The binder covered a stretch of β-sheet edge and the neighboring loops on a DUF1573 domain-containing protein from Bacteroidota. This surface offered exposed backbone groups along with a mixture of nonpolar and charged side chains.

Target sequence: MKNWIWLMMLLFFMTSCGNSGTKKMSTDLVNNPSSAETSASDSPQIKFEKTEHDFGRIIQGERVTYQFKFTNTGQSDLLISKVSTSCGCTVGKYPKSTIAPGKSDYVETSFDSGGRKGIQNKTITVLTNTQPNITTLRIKAEIVMPENN

Starting minibinder, 63 residues: DYYFRRRREPGGYRYEYYYDDEDGGRVYYDFEFSPRRRRRRLEVLRERPEFRRFYERFLRFLD

A model of the two together, with the target as the first chain:
Amino acid sequence: MKNWIWLMMLLFFMTSCGNSGTKKMSTDLVNNPSSAETSASDSPQIKFEKTEHDFGRIIQGERVTYQFKFTNTGQSDLLISKVSTSCGCTVGKYPKSTIAPGKSDYVETSFDSGGRKGIQNKTITVLTNTQPNITTLRIKAEIVMPENN
Amino acid sequence: DYYFRRRREPGGYRYEYYYDDEDGGRVYYDFEFSPRRRRRRLEVLRERPEFRRFYERFLRFLD
């Protein structure tokens, strides 16, 4: 009894699976092949001019800001849905509406060095309607203390 | 394009400057400066190549 059930299930599975190979659909059958257009996927693309900024040495208590320039190098509207940071950075301004193909804008990030010292390496994550949908930006600095006199 | 300015605040002065970098980004610094503890800060500021254009104006503010 159990063997028959497994055999039936396997035959069903094989039948469903085996289909694809015999139908050479013919991709050959395409009369007006849009598949021949590698086209213009109407997808957005985001390209940053650079993805890392090093402020070098800064004195504790300085606030430093970098605006990362990006361009929509794709064919449809680009949207930044979220920008998040690792601890210690603040997301500044970024466009909340769409960016048309060929247009550029900025993602602003700030770092307040008060209460911190030493080497800092901070990550900013930019989520977009692109593929891949995550771009990582990075800020670096070395915080030194002011001398006591 | 770029600027440097000083603002008076309770307890001292606040300095800010910004410039466009070569990679199309924009850099902004905002800091307080105490004349009594200026050695280290001056060393750090001298290491910033883009601050060089403001350095003379900044020194005049210290006097």
């Amino acid at each position: 009894m159990k063997n028959w059930i497994w055999l039936m299930m396997l035959l069903f599975f094989m039948t469903s699976c085996g289909n694809s190979g015999t139908k050479k659909m013919s991709t050959d059958l395409v009369n007006n092949p849009s598949s021949a257009e590698t086209s213009a996927s109407d997808s957005p693309q985001i390209k940053f001019e650079k993805t890392e900024h090093d402020f070098g040495r800064i004195i504790q208590g300085e606030r430093v800001t970098y605006q990362f320039k990006f361009t929509n190098t794709g064919q449809s509207d680009l949207l930044i849905s979220k920008v998040s940071t690792s601890c210690g950075c603040t997301v500044g301004k970024y466009p909340k509406s769409t960016i048309a193909p060929g247009k550029s804008d900025y993602v602003e990030t700030s770092f307040d060095s008060g209460g911190r010292k030493g080497i800092q390496n901070k990550t900013i994550t930019v989520l977009t309607n692109t593929q891949p949908n995550i771009t990582t930006l990075r800020i670096k600095a070395e915080i030194v203390m002011p001398e006591n006199n | 394009d770029y600027y440097f300015r000083r603002r008076r605040e309770p307890g001292g002065y606040r300095y800010e400057y910004y410039y466009d970098d070569e990679d199309g980004g924009r850099v902004y610094y905002d800091f307080e400066f105490s004349p009594r503890r200026r050695r280290r800060r001056l060393e750090v500021l001298r290491e910033r190549p883009e601050f060089r254009r403001f350095y003379e104006r900044f020194l005049r503010f210290l006097d």

Every structure and binding effect described here was predicted by computation rather than measured. In the starting model, the binder's third strand paired with the target backbone at R63, T65 and Q67, while its first helix lay over target R57 and I59. A script chose the substitutions, applying them each time to the best design so far, here called the parent sequence.

The first variant carried R37Y, at a binder loop arginine that only grazed target E147, N148 and N149. Predicted binding was essentially unchanged, and the parent sequence stayed. The tyrosine rested against target P146 and E147, but binder R40 lost its packing with I59 and E147, so gain and loss may have cancelled.

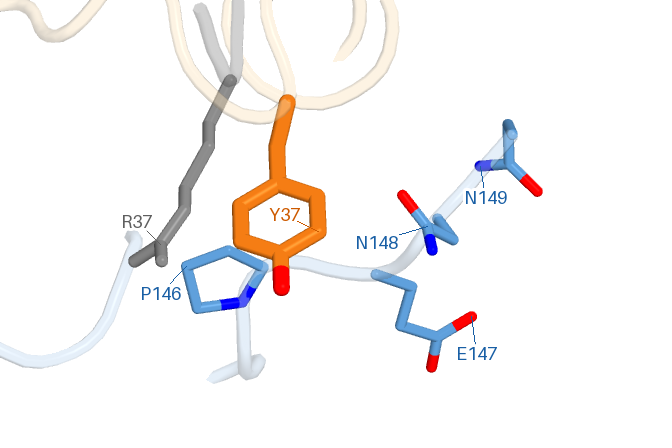
R37Y beside target P146, E147, N148 and N149, with the old side chain gray, the new one orange and target residues blue. In every panel, a dashed line is a polar contact in that particular model; a bond that most other predictions lack is treated as absent in the text.

R26Y, D30W and R41Y came together. Binder R26 and D30 had made backbone hydrogen bonds to target Q67 and R63, respectively; R26 also lay against Q67 and Y106, and binder R41 against I59. The variant underperformed in silico. It could not be placed reliably on the target, and no single substitution could be blamed.

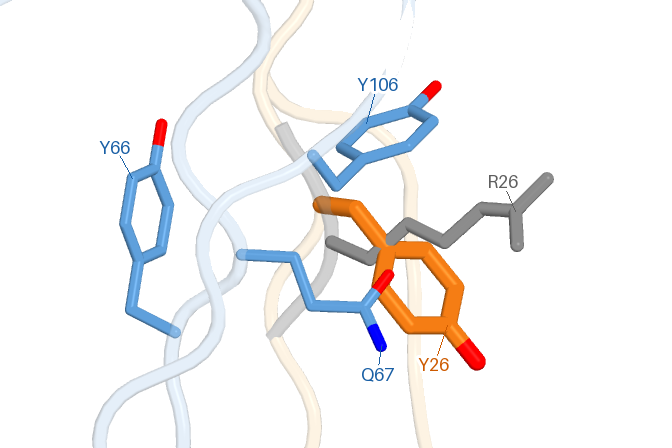
R26Y near target Y66, Q67 and Y106.

D21T replaced an aspartate in the binder's second strand that formed a salt bridge with target K50 and both hydrogen-bonded to and leaned on Y66. Predicted binding was reduced, and the binding geometry became uncertain. Threonine can hydrogen-bond, but the charge that paired with K50 was probably missed.

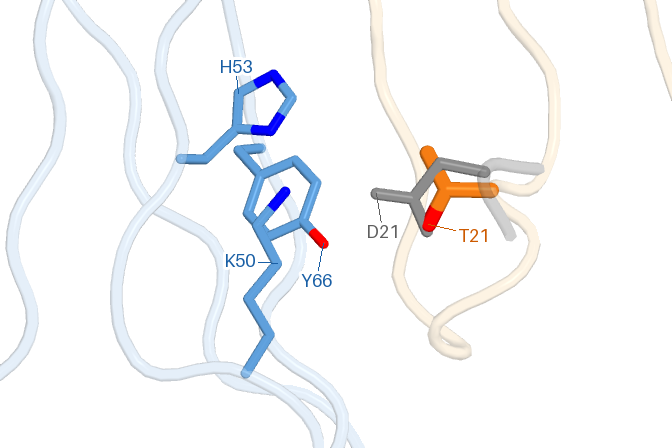
D21T with target K50, H53 and Y66.

In the binder's first helix, R40F exchanged an arginine that touched target I59 and E147 and sat near the likewise positive R57. The modelled interaction got stronger, and this variant became the parent sequence. Phenylalanine settled against target V144, M145 and P146, while binder R37 gained contact with P146. Relief of charge repulsion and new nonpolar packing were both plausible causes.

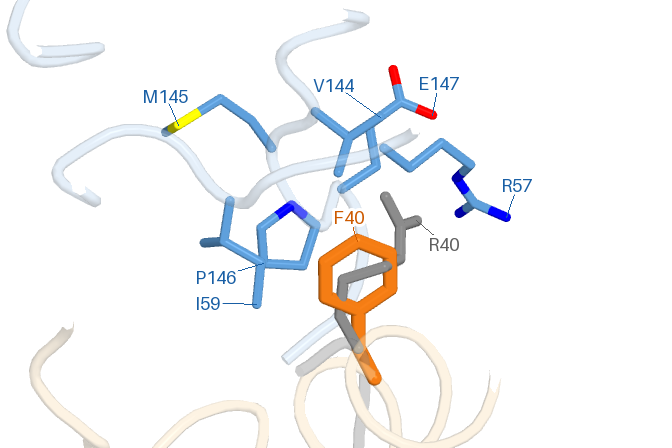
R40F among target R57, I59, V144, M145 and P146.

D21V returned to the binder aspartate that engaged target K50 and Y66. This substitution was predicted to weaken binding greatly, and no dependable arrangement emerged. Like threonine, valine is neutral and β-branched, which suggested that the site favored aspartate's carboxylate.

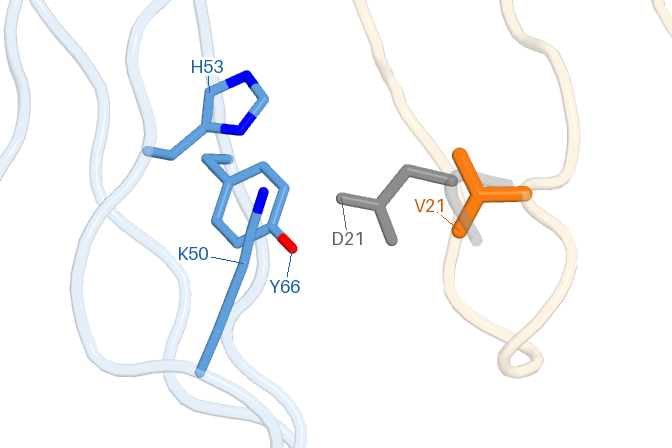
D21V, overlaid on the parent's pose, near target K50, H53 and Y66.

G24L added a side chain at the start of the binder's third strand, where glycine had only brushed target K69 and Y106. The variant was far inferior by the score, with no trustworthy placement. Glycine permits backbone angles and close approaches that leucine does not, and either might have mattered here.

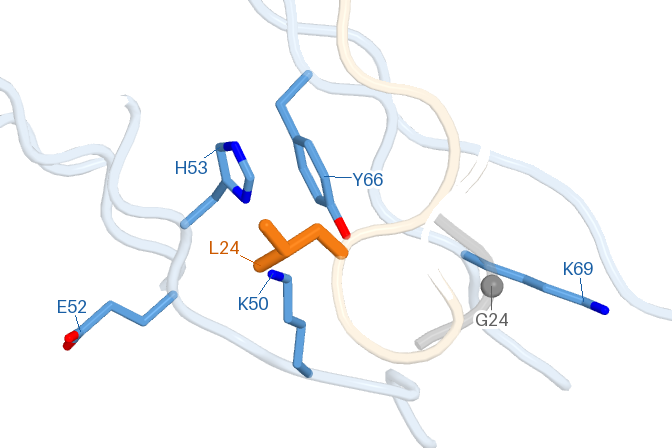
G24L, overlaid on the parent's pose, with target K50, E52, H53, Y66 and K69.

R26L altered the binder strand residue that paired with the backbone of target Q67 and lay across Q67 and Y106. The modelled interaction got weaker. Leucine preserved the interactions with Q67 but lost Y106, perhaps because it lacked arginine's reach.

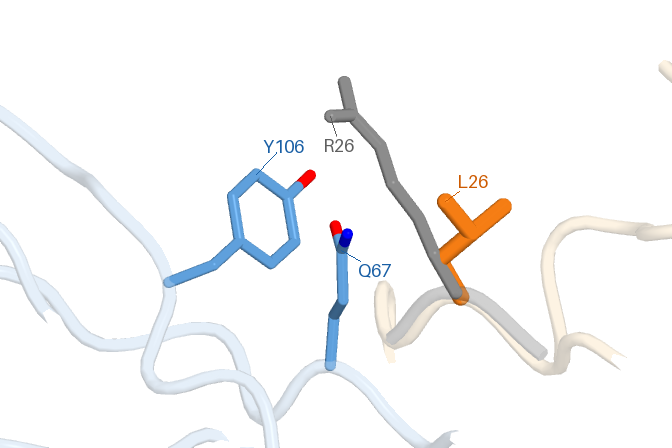
R26L beside target Q67 and Y106.

Next along that strand, V27F enlarged a valine nestled against target F55 and Y66. Predicted binding was sharply reduced. The complex was too uncertain to interpret, though a phenyl ring may simply have been too bulky beside those aromatic residues.

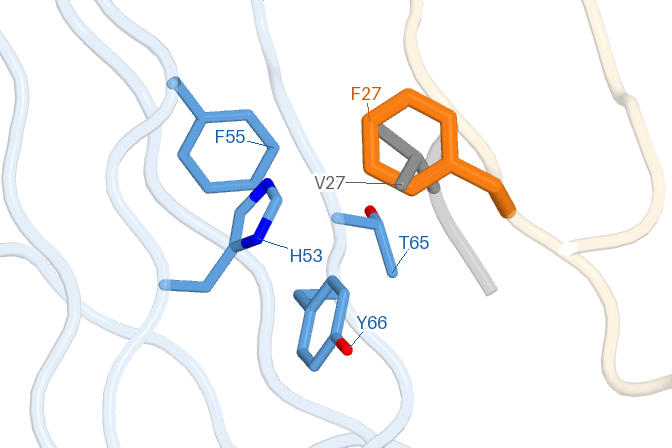
V27F, superimposed on the parent's pose, with target H53, F55, T65 and Y66.

G25F and Y29M were combined in the same strand. The glycine had made glancing contact with target Y66, Q67 and Y106; the tyrosine had touched F55 and V64 and hydrogen-bonded to the F55 backbone. The pair underperformed badly in silico and yielded no reliable binding mode. Crowding at position 25 or loss of the tyrosine's contacts could each have contributed.

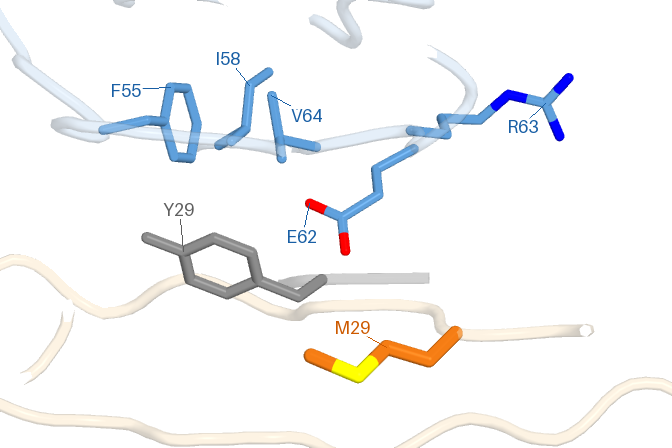
Y29M, superimposed on the parent's pose, near target F55, E62 and V64.

Another variant joined Y29R, R37Y and R41Y. Binder Y29 had engaged target F55 and V64, while the arginines at binder positions 37 and 41 touched P146 and I59, respectively. It outperformed the parent sequence in silico and replaced it. Those contacts persisted, and binder R29 added a salt bridge to target E62. Elsewhere, binder R14 gained a hydrogen bond to the target G61 backbone, and binder D30 and R7 came close to target R63. The salt bridge and aromatic rings over nonpolar side chains may have helped, but their shares could not be separated.

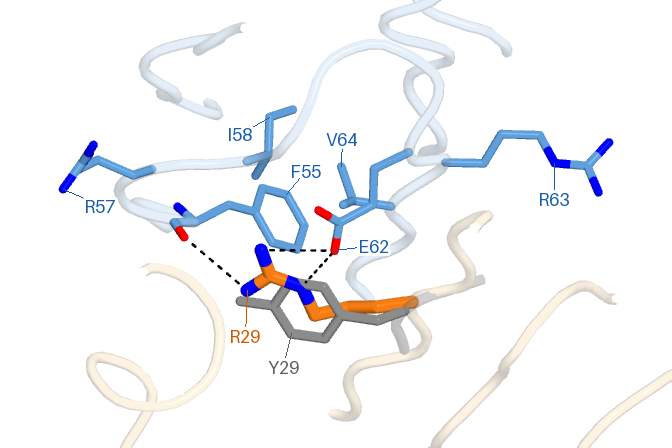
Y29R with target F55, R57, E62 and V64.

R14K, D21E and V27M each preserved a side chain's general character. Binder R14, in the second strand, had bonded to target G61 and lain along R63; the aspartate had engaged K50 and Y66, and the valine F55 and Y66. The modelled interaction got much weaker, and the binder's position was unresolved. Length and shape apparently mattered at one or more of these sites.

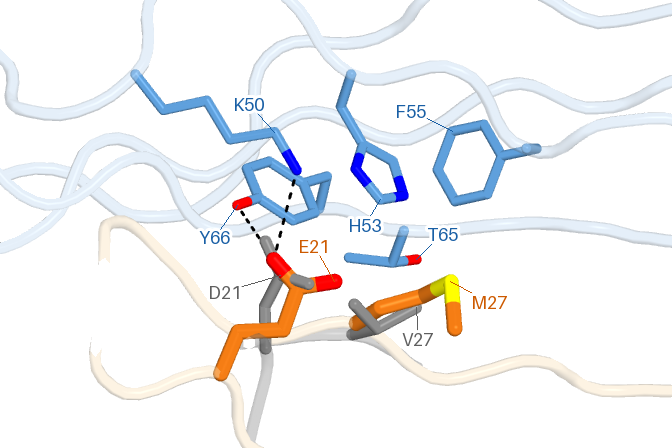
V27M and D21E near target K50, F55 and Y66.

Y37K exchanged the binder loop tyrosine resting on target P146. The result was inferior by the score. Lysine still reached P146, and binder V44 gained contact with target R57, but binder R29 lost target V64. Aromatic rings stack well on proline, which may explain the preference for tyrosine in this background, although it had offered no advantage in the starting design.

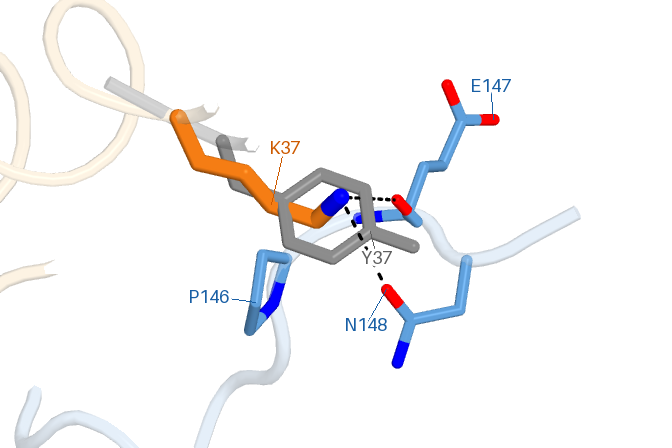
Y37K beside target P146, E147 and N148.

R14D reversed the charge of the binder residue that hydrogen-bonded to target G61 and lay against the positive R63. Predicted binding was greatly reduced. Aspartate made no lasting target contact; binder R26 lost target Y106, although binder Y28 gained Q67. Arginine's reach and hydrogen bonding seemed to be worth more than a complementary charge on a short side chain.

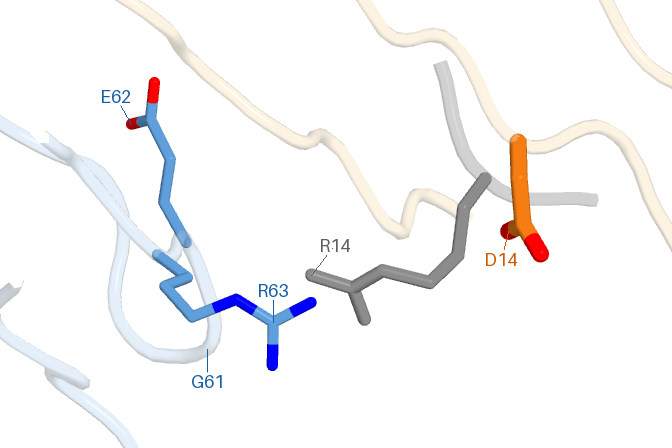
R14D with target G61, E62 and R63.

R14S changed that same arginine, together with F40W at the binder phenylalanine covering target I59, V144, M145 and P146. This combination was predicted to weaken binding markedly. Tryptophan retained the same partners, whereas serine lost touch with the target. The resemblance to R14D pointed toward position 14, without excluding a cost from the larger ring.

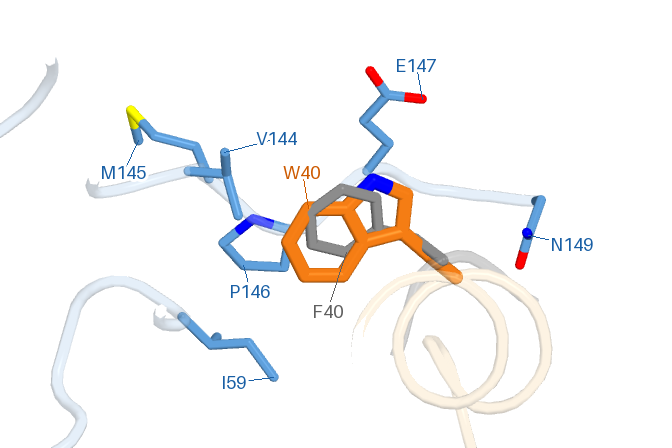
F40W among target I59, V144, M145 and P146.

R29K was paired with F61L. Binder R29 had engaged target F55, V64 and E62, while F61, in the binder's second helix, had no persistent target partner. Predicted binding was improved, and both substitutions entered the parent sequence. Lysine kept only the V64 contact, and leucine remained off the interface. The contacts did not explain the gain, but the salt bridge from position 29 was evidently dispensable here.

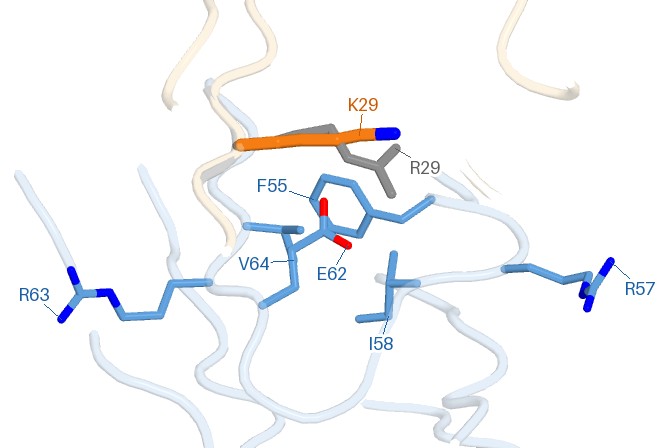
R29K near target F55, E62 and V64.

R26K, Y28F and F31L all fell in the binder's third strand, where the old residues had touched target Q67 and Y106, T65, and E62, respectively. The variant underperformed severely in silico. Those contacts and the backbone pairing survived, and leucine even reached target I59, but binder R14 lost its hydrogen bond to target G61. That indirect loss might have contributed, though it could not be traced to a particular substitution.

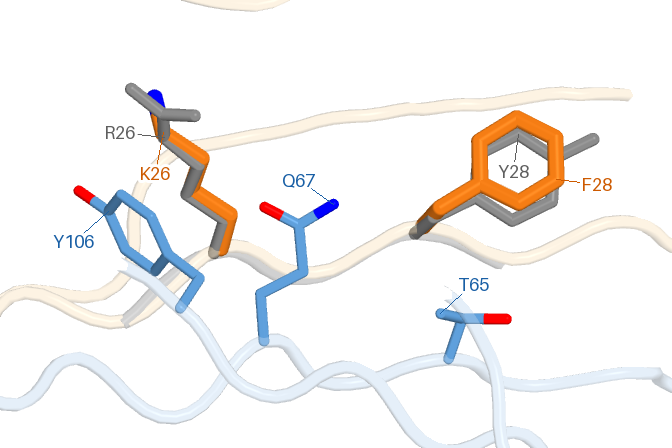
R26K and Y28F with target T65, Q67 and Y106.

Y2I replaced a tyrosine in the binder's first strand that had no regular contact with the target. The modelled interaction became far weaker. Isoleucine made no such contact either, yet binder R14 lost its bond to target G61, and binder R26 left target Y106. The tyrosine may have supported the sheet that positioned these arginines.

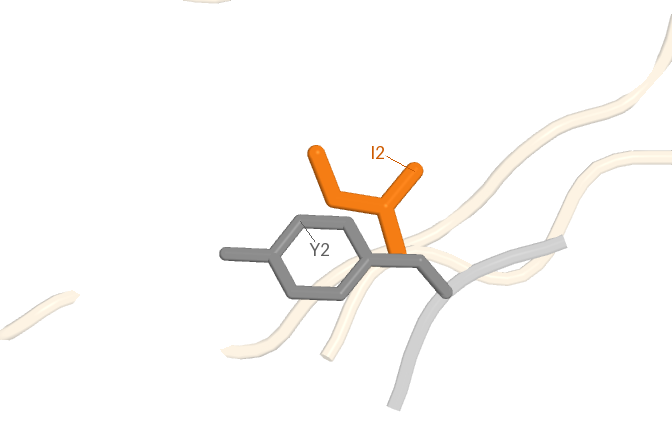
Y2I, with no target residue close enough to be drawn.

The best design overall was therefore the variant produced by R29K and F61L. It differed from the start by Y29K, R37Y, R40F, R41Y and F61L, was far superior by the score, and had a confidently modelled interface.

Final sequence: DYYFRRRREPGGYRYEYYYDDEDGGRVYKDFEFSPRYRRFYLEVLRERPEFRRFYERFLRLLD

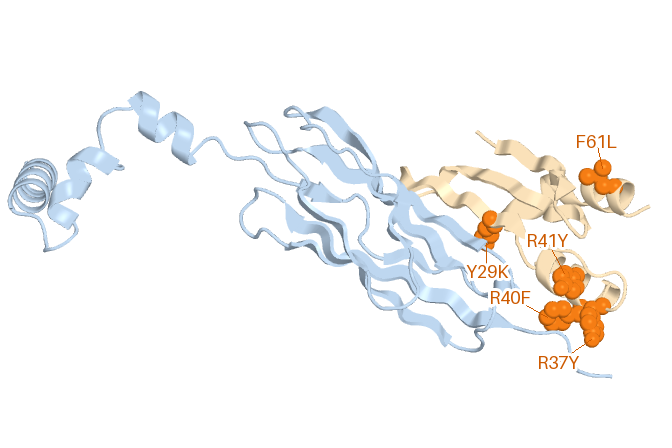
The final complex, with the target pale blue, the binder pale orange and side chains that differ from the start as orange spheres.

For this target, the predictions favored a binder strand paired through positions 26, 28 and 30 with target Q67, T65 and R63. Around it, they favored aspartate at binder position 21 for target K50 and Y66, a compact valine at 27 for F55 and Y66, and arginines at 14 and 26 to reach G61 and Y106. Phenylalanine at binder position 40, over the target's nonpolar V144 to P146 patch, gave the only gain isolated to a single substitution. Tyrosine was preferred to lysine at 37, while tyrosine at 41 and a positive side chain at 29 were supported only in combinations. Binder D23, E47 and R48 supplied salt bridges that went untested. The predictions argued against neutral β-branched residues at 21, short side chains at 14, added bulk at 24 or 27, and assuming that a residue away from the interface, such as binder Y2, was free to change.